# Mutating a minibinder against a fungal C2 domain protein

The starting design was a 64-residue minibinder containing three strands joined by loops. Its target was a C2 domain-containing protein from Conidiobolus coronatus, possibly represented here by a single domain. The prediction could not say reliably how this design sat on the target.

Target sequence: MTKILVDVIAARNLKGEDGLLGKNDPYLQLKVGNMLTGQKHKTKTHKNVGSQVDFGESFEFDVHENDDLKVRLYDDDTIMDDKIGEAKIPLRGLFEHGQLQSWFPLGEGSKCNGEVLLNIHT

Starting binder sequence: GSIEIAMSDYGIYVIDWDPPDGPPRARFFGEDSEPPPDFSPSQRAAFLAALAEFRAELRRRRAA

Predicted starting complex, target first:
């Protein structure tokens, strides 16, 4: 197990749900591991967001090199939280390269519903 | 360069750790995607294999 840091910087190009009245209240959920060893963090909810939001939060995970980082963007303003999109980021290369900062596309079905800027480092 | 490919429930993630023209980047590819023109022959083959597997998984879900 090795510690990594995930800096959740921002999201962009977020799709609206229902036009102007369907502005989102996004938060990002981050998970590493399986049901037995799972680690979960989530950002604060940001109210009334259009296509872009700044998060500015960081989280620590204990990971194995074969783990994936799963991120999901949710809309927190419904009776049940709606998943806007998700990414599944393999972590093996991180142990060789030390750091990955990129815009990660957030997918749902066959669509990209926005991007999240993460800095992932050991 | 090193490319890592991961299938998600919604598509294919490609992490390019050593692209020729920039820092490491992530790209997302859906069911109807084609390999980017900048892939090497081996990267193209790996991508097409992953895409075929993703399409097979979608067919299983649609049949269930």

All structures and binding effects described here were computed, and none was measured in an experiment. Each step was compared with the reference, meaning the best design up to that point. Residues belong to the binder unless labelled as the target's.

## Step 1: Y13W

Y13, in the second strand, had no established contacts and was enlarged to tryptophan. The variant was inferior by the score. It still lacked a dependable placement, so no contact explained the loss.

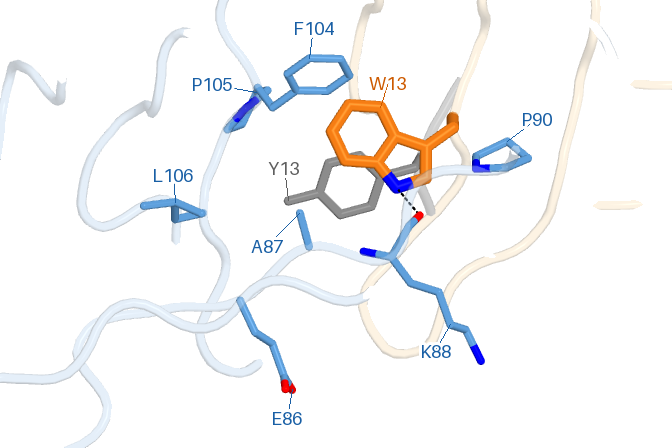
Y13W is shown near target A87, K88 and P105, with the old side chain gray, the new one orange and target residues blue. Throughout, dashed lines are the polar contacts of just the one model drawn; the text follows the consensus of the predictions, so the two can differ.

## Step 2: W17N

The loop residue W17, also without known partners, became a small, polar asparagine. This design came out behind in the prediction. Losing aromatic surface may have mattered, although the binding geometry remained uncertain.

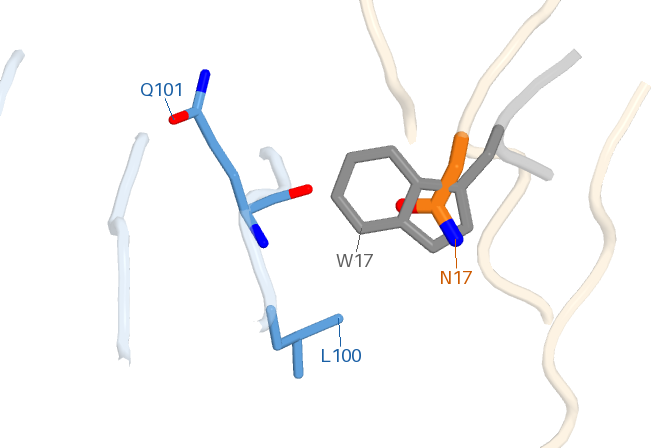
W17N appears beside target L100 and Q101, with the old binder laid onto the new pose.

## Step 3: E4K

Lysine reversed the charge of E4, a first-strand residue whose contacts were undefined. The starting design remained superior by the score. Without a trustworthy complex, the loss could not be traced to any particular repulsion.

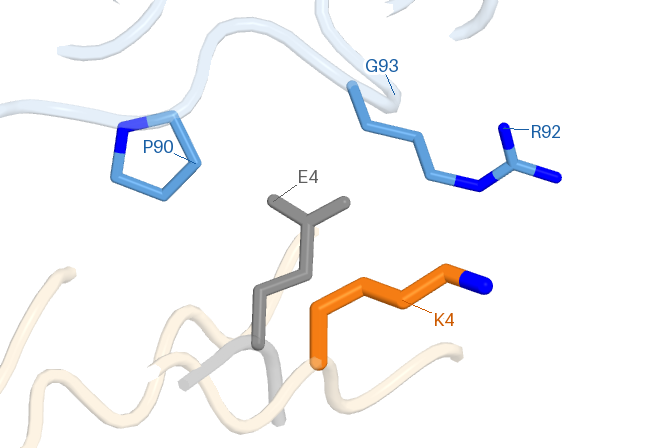
E4K is drawn with target P90, R92 and G93.

## Step 4: Y10F, A26V, R27W and F28D

The loop residue Y10 lost its hydroxyl, while the third strand received a valine, a tryptophan and an aspartate. None of the old residues had assignable partners. The combination came out behind, and its position stayed unresolved, leaving the cause open.

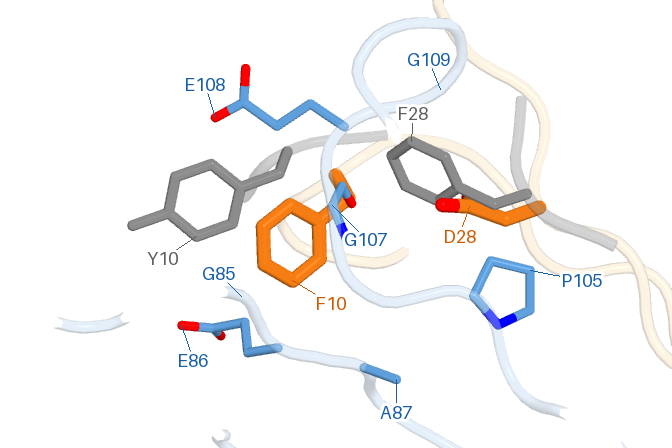
Y10F and F28D are shown near target E86, P105 and G107.

## Step 5: A6L, S8A, Y10F and A26W

The strand residues A6 and A26 grew larger, and the loop residues S8 and Y10 lost their hydroxyls. Their original contacts were unknown. By the score, this more hydrophobic design was inferior, and the added nonpolar surface did not settle it on the target.

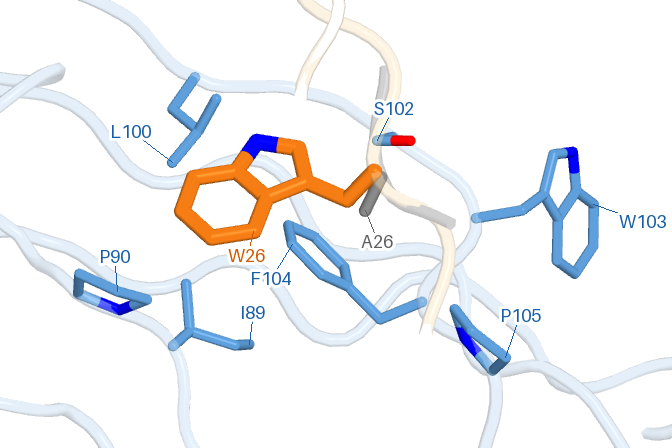
A26W appears with target L100, S102 and F104.

## Step 6: Y13V

Valine, a branched residue that generally suits strands, replaced the ring of Y13. The prediction put the variant behind the reference. Neither enlarging nor shrinking this residue had helped, but there was still no reliable interface to show why.

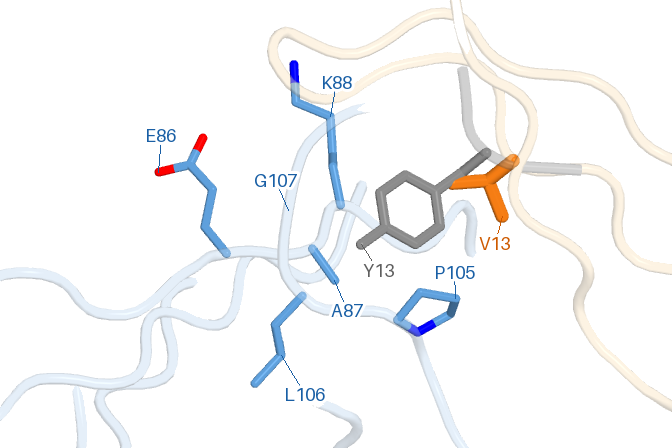
Y13V is shown beside target A87, K88 and P105.

## Step 7: A26L

A26, in the third strand and without defined contacts, was lengthened to leucine. The result was about level by the score, so the starting design stayed the reference. The variant did take up a definite position, with L26 against target F104, but this hydrophobic contact brought no clear advantage.

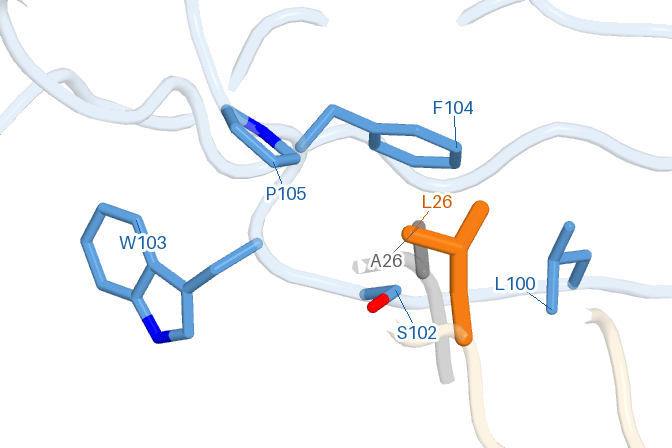
A26L is drawn with target L100, S102 and F104.

## Step 8: S8T

S8, in the loop after the first strand, had no known partner. Threonine kept its hydroxyl and added a methyl group. The variant came out ahead and became the reference.

The binder now had a well-defined placement, with T8 resting on target K88. The methyl group may have met the hydrocarbon part of the lysine, or the branching may have steadied the loop.

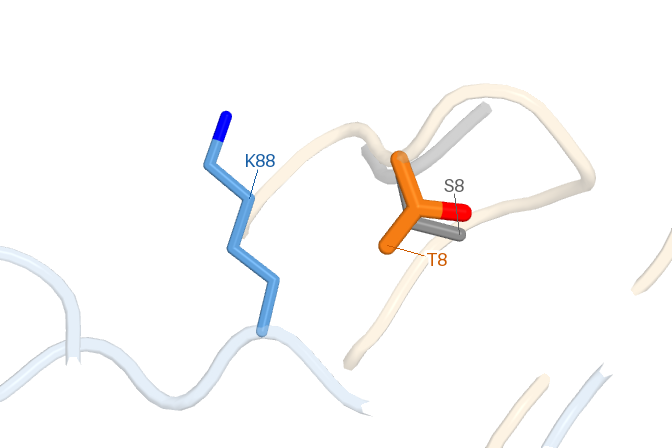
S8T is shown next to target K88.

## Step 9: W17Y

In the reference carrying T8, W17 lay against target G93, L94 and H97, all helical residues, and the nearby target L100. Replacing it with tyrosine gave a design that was superior by the score, and the mutation was carried forward.

Y17 still touched target G93, H97 and L100, and it formed a hydrogen bond to the backbone of target L94. This site probably suited a ring tipped with a polar group. Elsewhere, I15 gained contact with target F104, and F28 lost target G107. E4 gave up its hydrogen bonds to the backbone of target R92 and G93 and instead leaned on that glycine.

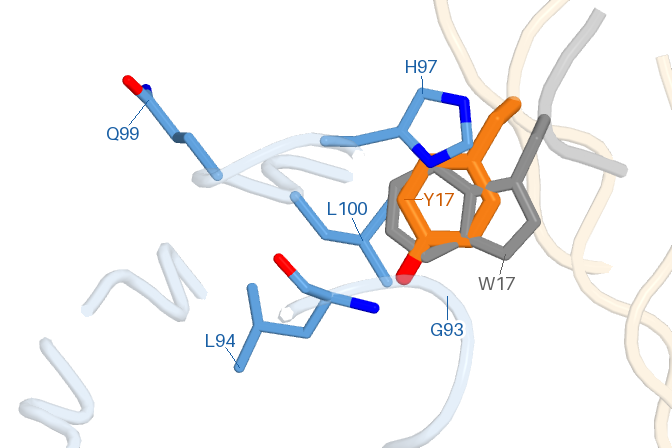
W17Y appears among target G93, L94, H97 and L100.

## Step 10: Y13Q

Y13 contacted target A87, K88, F104 and P105, and it hydrogen-bonded to the backbone of that proline. With glutamine in its place, the design fell far behind in the prediction and could no longer be placed reliably. A flexible amide can form hydrogen bonds, but it apparently could not replace the ring's broad packing surface.

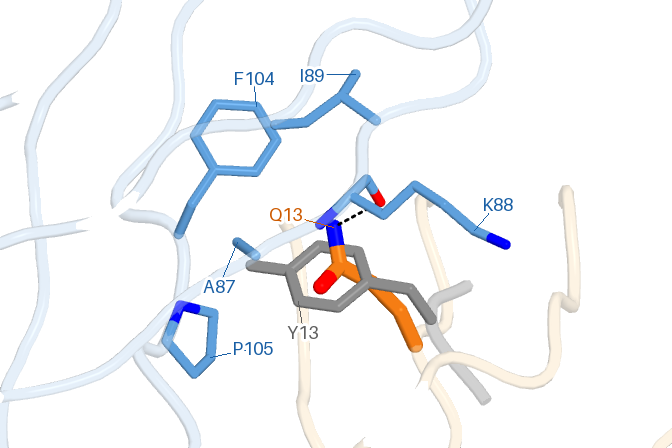
Y13Q is drawn with target A87, K88, F104 and P105.

## Step 11: I5V, Y13I, I15V and P24I

I5, which only grazed target P90, and I15, which lay against target P90, L100 and F104, were shortened to valine. Isoleucine replaced both Y13, beside target K88 and P105, and the loop residue P24, which touched target L100.

The variant was far inferior by the score and lost its defined placement. Thinner packing along the second strand was a plausible cause, as was a looser loop without proline, but the effects could not be separated.

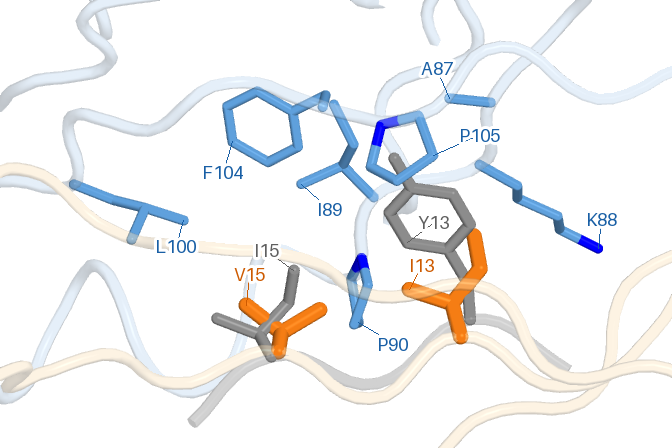
Y13I and I15V are shown near target K88, P90, L100 and F104, with the variant laid onto the earlier design's pose.

## Step 12: E4D, Y13F, R27Y and G30T

E4 touched target P90 and G93 and formed a salt bridge with target R92, while Y13 held its hydrogen bond to the backbone of target P105. R27 merely brushed that proline, and the loop residue G30 had no consistent partner. Mutating them together put the design far ahead in the prediction, and all four mutations joined T8 and Y17 in the reference.

The shorter D4 lost the salt bridge but stayed against target P90 and hydrogen-bonded to the backbone of target G93. F13 lay along target E86, A87 and K88. Y27 remained marginal, whereas T30 reached target S110. In addition, Y10 gained a hydrogen bond to target E86, the P24 backbone gained one to target S102, and F28 recovered target G107. The gain may have reflected a better fit across the whole face, and this step could not credit any single mutation.

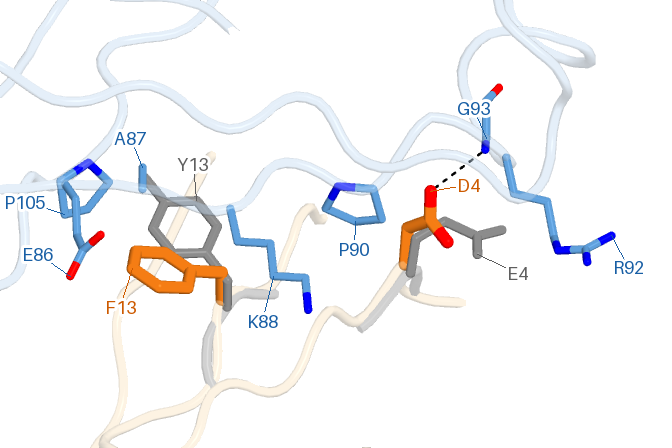
Y13F and E4D appear with target E86, K88, P90, R92 and G93.

## Step 13: F13Y

This mutation restored the hydroxyl to F13, whose ring contacted target E86, A87 and K88. The reference proved superior by the score.

Y13 regained its hydrogen bond to the backbone of target P105, and D4 touched target R92, but both Y13 and Y10 lost contact with target E86. The hydroxyl seemed to draw the ring toward the proline at the expense of the hydrogen bond made by Y10. This reversal isolated a benefit of phenylalanine in this background, and it illustrated how adding one hydrogen bond can cost another.

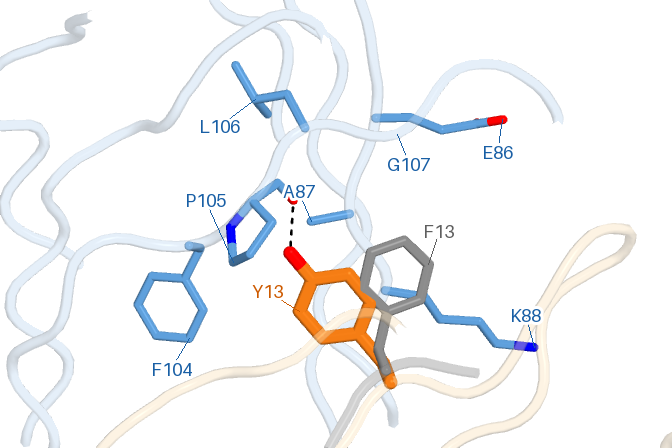
F13Y is shown with target E86, A87, K88 and P105.

## Step 14: A6V, Y10R, F13L and F28Y

A6 sat against target K88 and P90, and Y10 against target E86 and G109. F13 covered target E86 through K88, while F28 met target P105 and G107. Replacing all four left the design far behind, with no dependable placement.

Arginine could in principle have paired with target E86, but no such pairing was established. Loss of the rings at positions 10 and 13, or crowding at position 6, may have contributed.

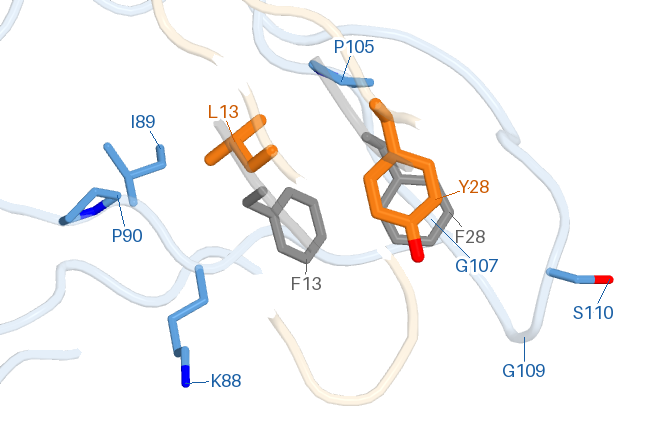
F13L and F28Y are drawn near target K88, P105 and G107.

## Step 15: R25Y

R25, in the third strand, made only glancing contact with target S102 before becoming tyrosine. The variant was far inferior by the score, and its position became uncertain. So slight a contact did not explain so large a loss; the arginine may instead have supported the binder's own structure.

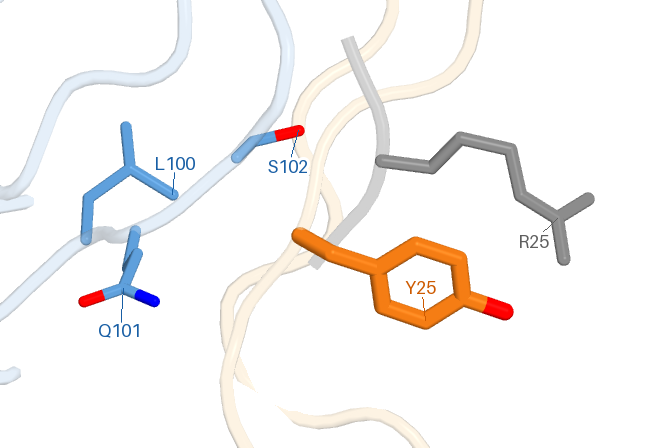
R25Y appears beside target L100, Q101 and S102.

## Step 16: Y17F, P24V, A26W and F28L

Y17 hydrogen-bonded to the backbone of target L94. P24 and A26 bonded through their backbones to target S102 and touched target L100 and F104, respectively, while F28 lay on target P105 and G107. With these residues mutated, the design came out far behind the reference.

No reliable complex remained. Phenylalanine lacked the hydroxyl of Y17, and tryptophan may have been too bulky where leucine had earlier been tolerated, but neither effect was isolated.

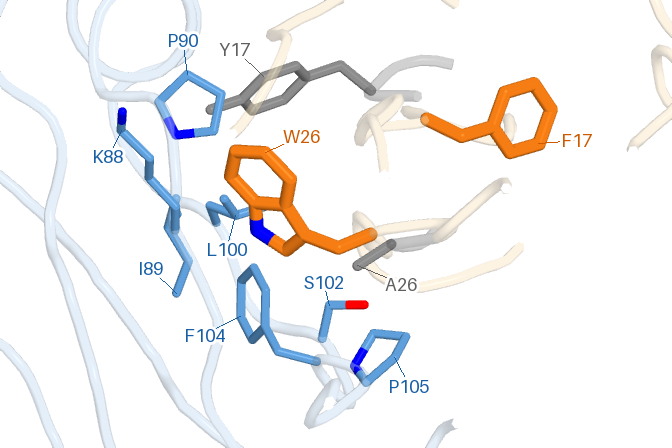
Y17F and A26W are shown near target L100, S102 and F104, with the variant laid onto the earlier design's pose.

## The final design

The best design was that of step 12, carrying E4D, S8T, Y13F, W17Y, R27Y and G30T. It was far superior to the start by the score, and its interface was predicted with confidence.

Final binder sequence: GSIDIAMTDYGIFVIDYDPPDGPPRAYFFTEDSEPPPDFSPSQRAAFLAALAEFRAELRRRRAA

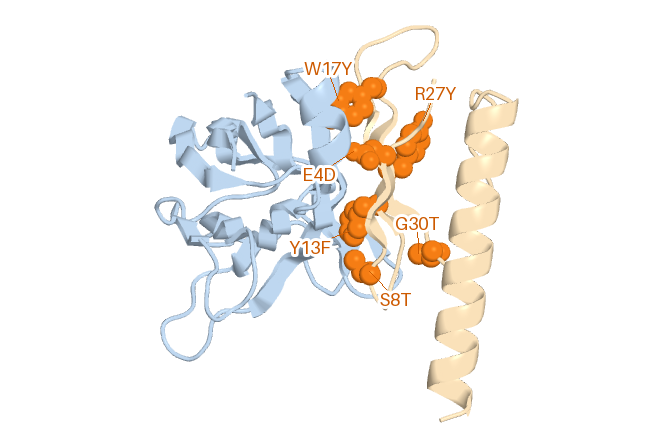
The whole final complex is shown with the target pale blue, the binder pale orange and the side chains that differ from the start as orange spheres.

## What this target wants from a binder

The predictions favored a face of strands and loops covering target E86 through P90 and target L100 through P105. Single mutations supported threonine at position 8 against target K88, phenylalanine at position 13 along target E86 through K88, and tyrosine at position 17 reaching the backbone of target L94.

Other preferences rested mainly on modelled contacts. A6, I15, P24, A26 and F28 supplied nonpolar packing, and D4, Y10 and T30 placed polar side chains by target G93, E86 and S110, respectively. Backbone hydrogen bonds tied M7 to target K88, and P24 and A26 to target S102.

The predictions disfavored tryptophan, valine or glutamine at position 13, and even tyrosine trailed phenylalanine there. They also disfavored asparagine at 17, lysine at 4 and tyrosine at 25, along with the combinations that replaced interface rings with aliphatic side chains.